# Mutating a minibinder against an Enterococcus faecalis HNH protein

The target is an HNH endonuclease signature motif containing protein from *Enterococcus faecalis*, possibly one domain of it. The binder has 86 residues.

Target sequence: MITQERLKELLEYNPETGQFTNKILRGRLKVGAFAGTLRSDGYIQIRLDKKAYYAQQLAFLYMTGKLPEEVDHINRVRSDNRWVNLRESNRQENSRNRKS

Starting binder: SELEDELEESLEQRKLLIKELRDLKELLKEIEAGKSKRSKSLAESLKANITVFEQMIRDNTQNAKELIAAIKKAKASGGGSDDDSQ

Folding the sequences together gives this model.
Amino acid sequence: MITQERLKELLEYNPETGQFTNKILRGRLKVGAFAGTLRSDGYIQIRLDKKAYYAQQLAFLYMTGKLPEEVDHINRVRSDNRWVNLRESNRQENSRNRKS
Amino acid sequence: SELEDELEESLEQRKLLIKELRDLKELLKEIEAGKSKRSKSLAESLKANITVFEQMIRDNTQNAKELIAAIKKAKASGGGSDDDSQ
């Protein structure tokens, strides 16, 4: 699990645009280039330190220091990760979703 | 090769970005066709997101061009083929 400190070493988050950009050279991505890949379901995924994260989760980690389990996109556009468009949601479902 | 694998990943990402861009534009068009003022903030959000995706596609396209050039150089240097360099 990535820490806020590590995240901020690797990426910059712009809450007005919802985009993460690279602070350091990572693979083929140039410094300042947009980080992340678009999934077929519309979410943006960012791989850091061999783990994949949803960009909206990283936005919360960046802004608050905590990595939430679920984040909702208020306007229902999954690729719109502007800070004002994100809210944390609770998992209140069955134990299957919470366990293993 | 590693470069060719990276190029293929870049091209697959480009396909997904283009599809998402199309989906966002379709949604925007539906909102604007309804002529609802209540959807103004969503329409503005979609326009901003479309702009970002257009830039991501341009960045991806530039990266693919650089990979193609790198692959061509690697083949010319490592292979020793009698290829026309123009």

The site spans strands and loops of the target. It offers nonpolar side chains at F34 and L38, a polar patch around N75, S79, D80 and R82, and a positive charge at R28.

The binder meets it with two helices. From helix 1, Q13, L16, L17 and E20 gather around target L38, while E6 forms a salt bridge with target R28. From helix 2, S45 and N49 hydrogen-bond to the polar patch, and Q55 and M56 rest on target F34.

Every structure and binding outcome here is computed rather than measured. Each variant is made from, and compared with, the current lead, which is initially the starting binder.

## E66N

The predicted annotation for E66N is affinity-neutral. Neither glutamate nor asparagine holds a steady target contact from this helix 2 position, which may be why the charge is dispensable. Binder V52 gains target F34, and binder L67 leaves target R28. The starting binder remains the lead.

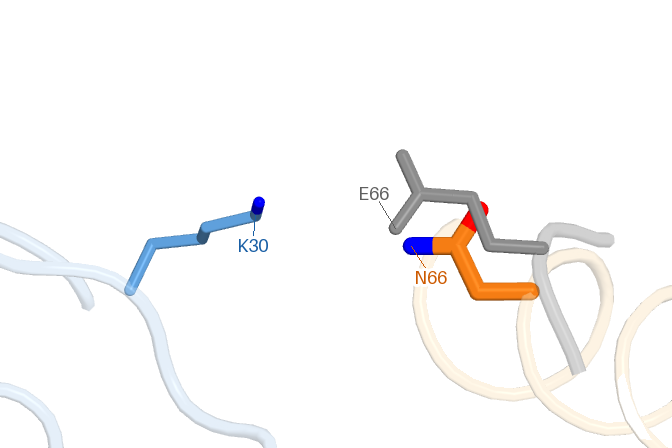
E66N near target K30, with the old side chain gray, the new one orange and target residues blue. Dashes in these pictures mark polar contacts in a single prediction; the text goes by what most predictions agree on, which may be fewer bonds.

## L17I

Think of L17I as a neutral mutation for modelled binding. Isoleucine packs against target L38 just as leucine does, suggesting that this helix 1 contact accepts either branching pattern. The mutation is not kept.

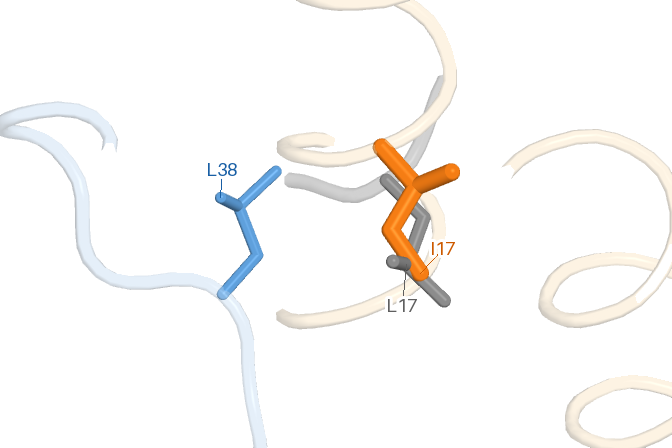
L17I beside target L38.

## Q13N + N63M

In the computational screen, Q13N + N63M is predicted to leave binding about unchanged. The shorter amide at 13 keeps the hydrogen bond to the target L38 backbone and the packing on target T37, but stops packing on L38. On helix 2, methionine lies against target R28, which asparagine only grazes. The effects may be small or may cancel, and neither mutation is kept.

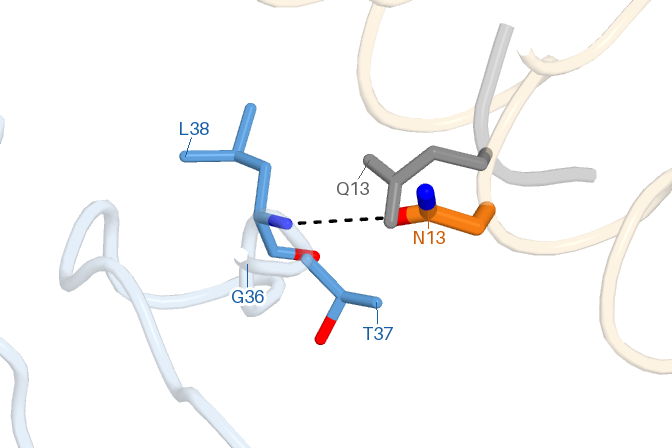
Q13N with target G36, T37 and L38.

## N49A + D59Q

The computed annotation for N49A + D59Q is affinity-enhancing. On helix 2, position 49 trades a hydrogen bond to target S79 for packing on target D80. D59 scarcely reaches target F34, whereas the longer, uncharged glutamine packs on target A33 and F34 and hydrogen-bonds to the F34 backbone.

The binder also shifts, bringing its L24, A48 and V52 against target V77, R82 and T17, respectively. A smaller residue at 49 and a longer reach at 59 plausibly seat the helix better, though their contributions cannot be separated. This variant becomes the current lead.

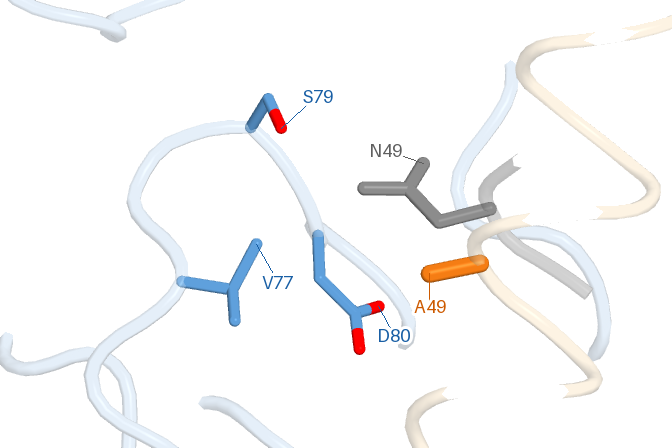
N49A with target V77, S79 and D80.

## L16K + Q59F

L16K + Q59F can be thought of as neutral for predicted binding. Lysine only brushes target L38 and S40, where leucine packs. Phenylalanine keeps contact with target A33 and F34 but cannot make glutamine's backbone hydrogen bond, and binder F53 loses target L38. Aromatic packing may offset these losses. The lead stands.

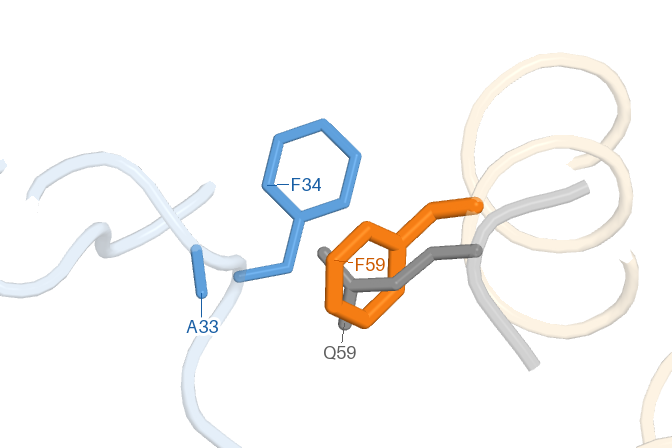
Q59F against target A33 and F34.

## A48H

The screen predicts that A48H strengthens binding. Alanine at this helix 2 position touches only target R82. Histidine retains that contact, packs on target T17 and hydrogen-bonds to its backbone. A flat ring with polar nitrogens seems well suited to spanning the two residues.

Elsewhere, binder L16, Q55 and M56 gain contacts with target R39, Q19 and I44, while binder E20, L24 and L42 lose theirs with target S79, V77 and N75. A48H is carried forward.

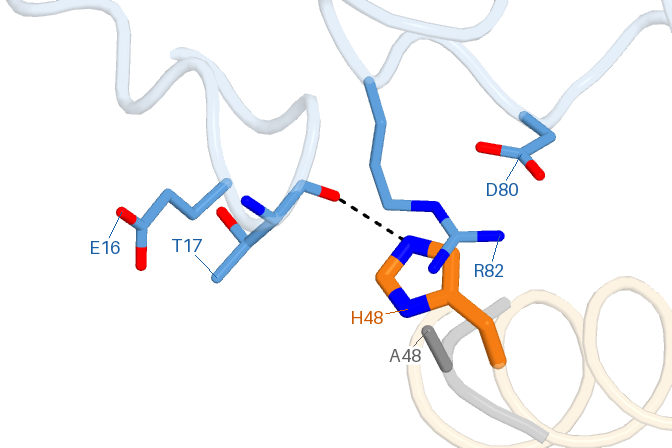
A48H among target E16, T17, D80 and R82.

## L17F + L46K

L17F + L46K is annotated as strongly affinity-reducing in the prediction. Phenylalanine still packs on target L38, and lysine, like the leucine it replaces on helix 2, has only a glancing contact with target V77. Binder L16, however, loses target R39 and S40, and binder M56 moves from target I44 to F34.

The ring may be too bulky, or the charge may be unwelcome beside a valine. The contacts do not settle which, and both mutations are dropped.

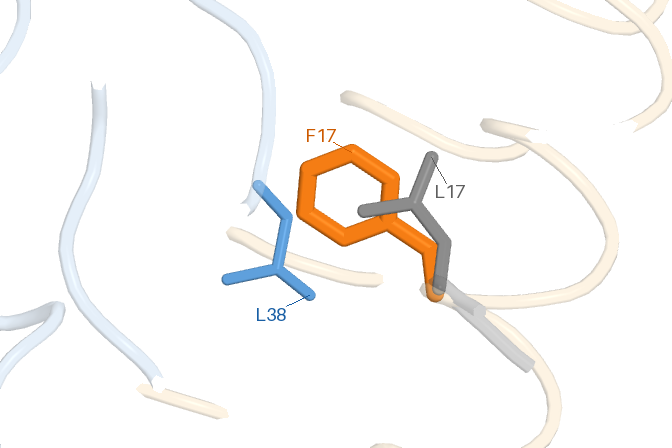
L17F beside target L38.

## S45F

Think of S45F as a downgrade to expected binding. Serine packs on and hydrogen-bonds to target N75, whereas phenylalanine lies against target D80 and R82. The binder shifts, and despite some new contacts, its H48 loses both the target T17 backbone bond and the packing on target R82. The likely problem is a large ring competing for the surface that histidine uses. Serine stays.

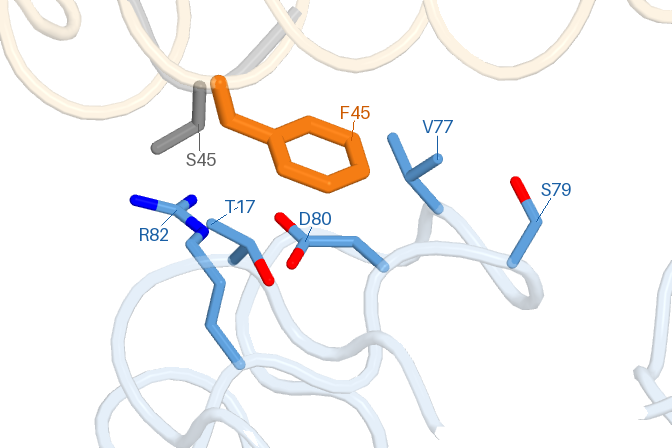
S45F with target T17, V77, S79, D80 and R82, the old binder laid onto the new pose.

## K15I + H48A + G80S

In the screen, K15I + H48A + G80S is predicted to weaken binding. Binder positions 15, in helix 1, and 80, in a loop, have no steady target contact before or after. Alanine at 48 keeps target R82 but gives up T17, and the surrounding contacts largely revert to their earlier pattern. Since A48H alone is favorable, its reversal is the probable cause. The lead is unchanged.

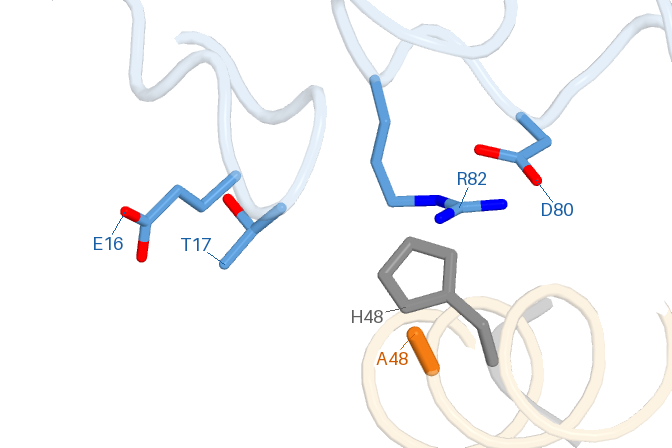
H48A among target E16, T17, D80 and R82.

## Q59Y

The modelled annotation for Q59Y is strongly affinity-reducing. Tyrosine packs on target A33 and F34 without glutamine's backbone hydrogen bond. Binder L16 loses target R39 and S40, and binder Q55 loses target Q19, while contacts form around target N75, V77 and R82.

The missing backbone bond is an incomplete explanation, because phenylalanine also lacks it and is tolerated alongside L16K in an earlier lead. The added hydroxyl may fit poorly, or the H48-containing lead may accommodate a ring less readily. Glutamine stays.

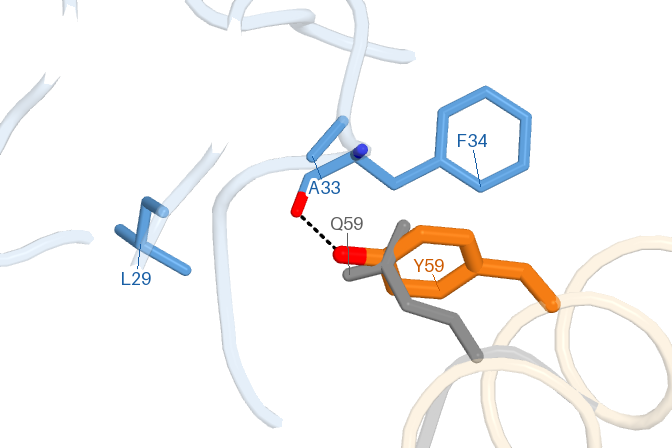
Q59Y with target L29, A33 and F34.

## F53I

Regard F53I as an upgrade to predicted binding. Phenylalanine on helix 2 packs on target L38 and S79, while isoleucine only skims them. Binder M56 now reaches target L38, and binder L16 leaves target R39. A smaller hydrophobic residue may let its neighbors settle around L38, so that less direct contact gives a better overall fit. This variant becomes the current lead.

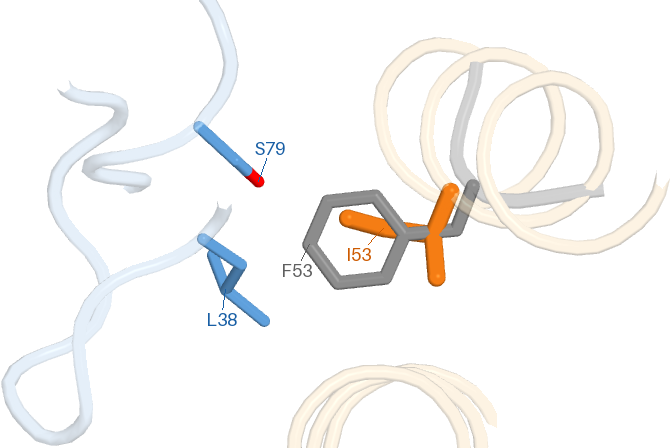
F53I between target L38 and S79.

## Q13W + H48Q + M56Q

The screen predicts that Q13W + H48Q + M56Q greatly weakens binding. In the lead, Q13 and M56 pack on target T37 and L38, and Q13 and H48 hydrogen-bond to the target backbone at L38 and T17. The variant yields no reliable bound structure, so its contacts cannot be read. Altering these anchors together may be too disruptive, but no single mutation can be blamed. None is kept.

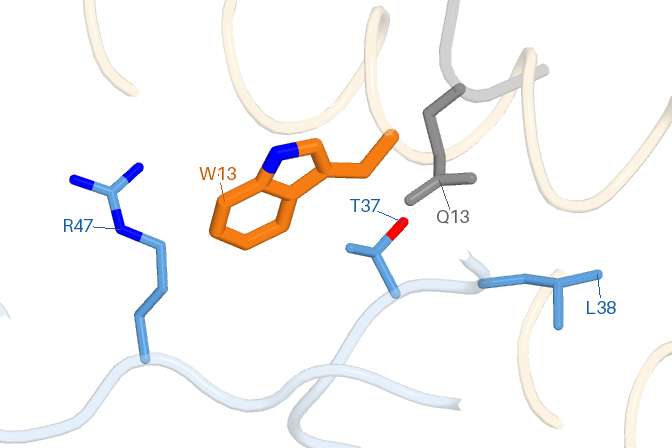
Q13W with target T37, L38 and R47.

## I53K

For I53K, the predicted annotation is strongly affinity-reducing. Lysine replaces isoleucine's light contacts with a hydrogen bond to target S79. Binder M56 loses target T37 and L38, and binder Q55 loses target Q19, although binder L24 and L42 regain target V77 and N75.

A charged group is costly to bury, and the new bond probably cannot repay the disturbed packing around target L38. Isoleucine stays.

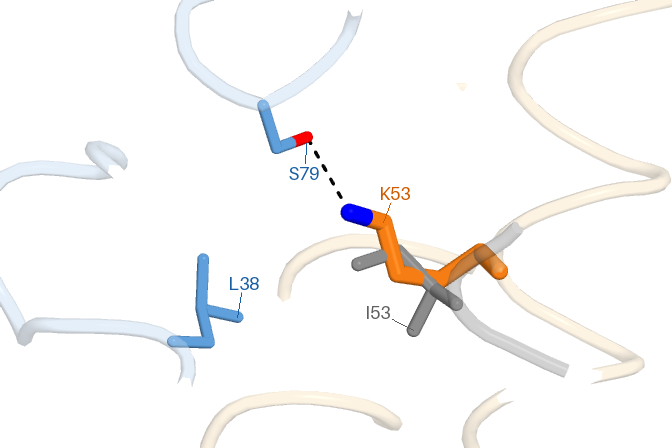
I53K between target L38 and S79.

## L16M + E44D

Think of L16M + E44D as neutral for computed binding. Methionine keeps leucine's contact with target S40 and adds R39. On helix 2, the shorter aspartate gives up glutamate's salt bridge and hardly reaches target R82, while binder S45 gains target V77. Either the salt bridge contributes little or the new packing compensates. The lead stands.

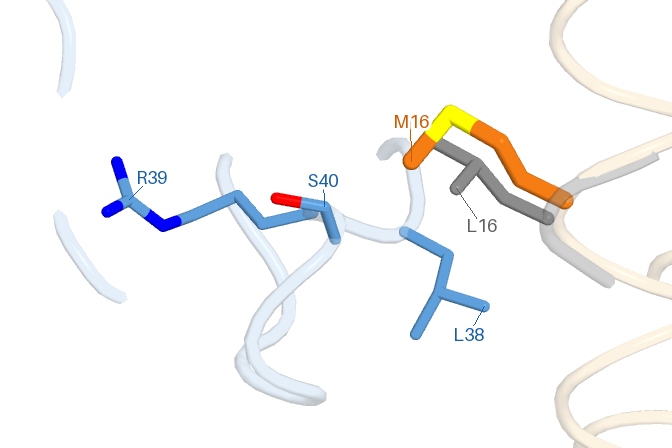
L16M along target L38, R39 and S40.

## A49S + M56T

In the screen, A49S + M56T is predicted to weaken binding. Alanine lies lightly against target V77 and S79, whereas serine hydrogen-bonds to target N75 and D80. Threonine exchanges methionine's packing on target T37 and L38 for a hydrogen bond to target Q19. Binder H48 loses target T17, and binder Q55 loses target Q19.

The new polar contacts apparently fail to replace what is lost, though the mutations are not tested separately. Both are dropped.

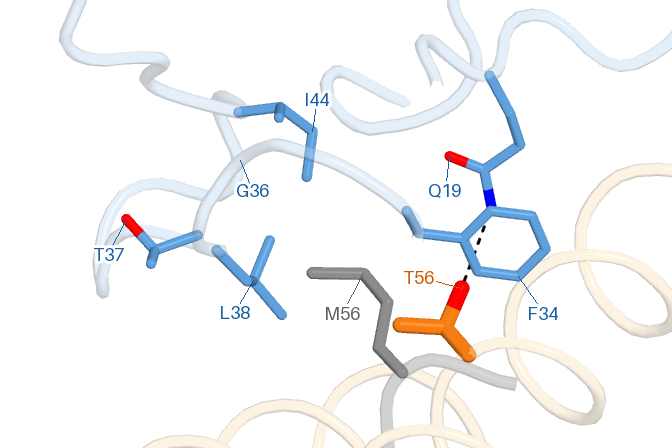
M56T with target Q19, F34, G36, T37, L38 and I44.

## Q55A

The expected annotation for Q55A is affinity-neutral. Alanine still packs on target F34 but loses glutamine's hydrogen bond to target Q19. That bond thus appears dispensable, and its disappearance in several weaker variants is unlikely to explain their outcomes. The lead keeps glutamine.

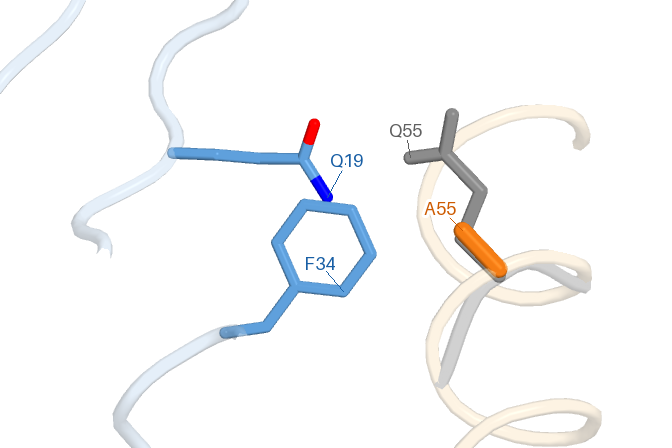
Q55A beside target Q19 and F34.

## E2R + N63T + A70L

Consider E2R + N63T + A70L an upgrade to modelled binding. Position 2, on helix 1, has no steady target contact with either charge. On helix 2, threonine at 63 gives up asparagine's faint contact with target R28, while leucine at 70 just reaches R28, which alanine does not. Binder S45 gains target V77, and binder E66 loses a salt bridge with target K30.

These contacts do not explain the gain, and no mutation can be singled out. All three are carried forward.

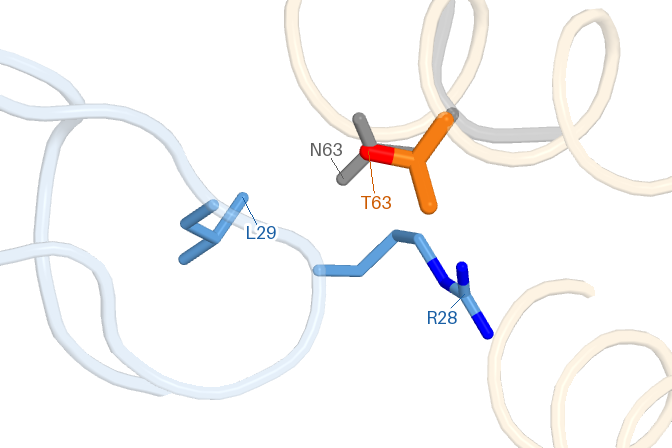
N63T near target R28 and L29.

## The resulting binder

The best design overall carries E2R + A48H + N49A + F53I + D59Q + N63T + A70L. It is predicted to bind far better than the starting binder, and its interface is modelled with confidence.

Final sequence: SRLEDELEESLEQRKLLIKELRDLKELLKEIEAGKSKRSKSLAESLKHAITVIEQMIRQNTQTAKELIALIKKAKASGGGSDDDSQ

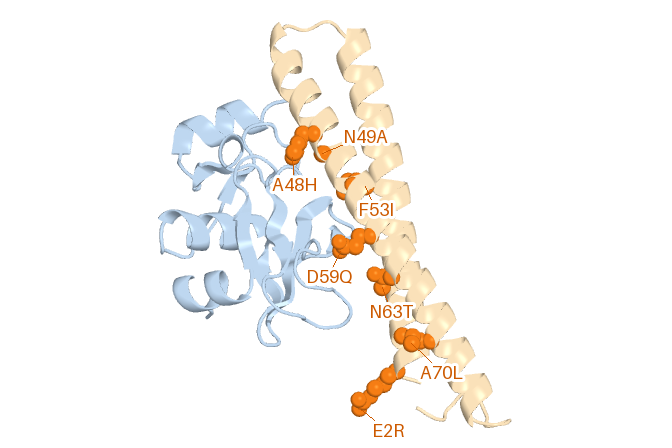
The final complex, with the target pale blue, the binder pale orange and side chains that differ from the start as orange spheres.

## What this target wants from a binder

The predictions favor moderately sized hydrophobic residues around target L38: leucine or isoleucine at binder position 17, isoleucine at 53 and, less certainly, methionine at 56. They also favor side chains that hydrogen-bond to the target backbone. Histidine at 48, reaching target T17, has the most direct support. Glutamine at 59 reaches target F34, and an amide at 13 reaches target L38.

Facing the patch around target N75 and D80, the models prefer small residues, serine at 45 and, with the evidence coming only from paired mutations, alanine at 49. Binder E6 and L67 hold target R28, though neither is tested. Binder positions 16, 44, 55 and 66 appear tolerant of the substitutions tried.

The predictions argue against phenylalanine at 45, lysine at 53 and tyrosine at 59, and against the combinations L17F + L46K, A49S + M56T and Q13W + H48Q + M56Q. In these models, an added hydrogen bond is a poor trade when it comes at the cost of packing on target L38 or the histidine's hold on target T17.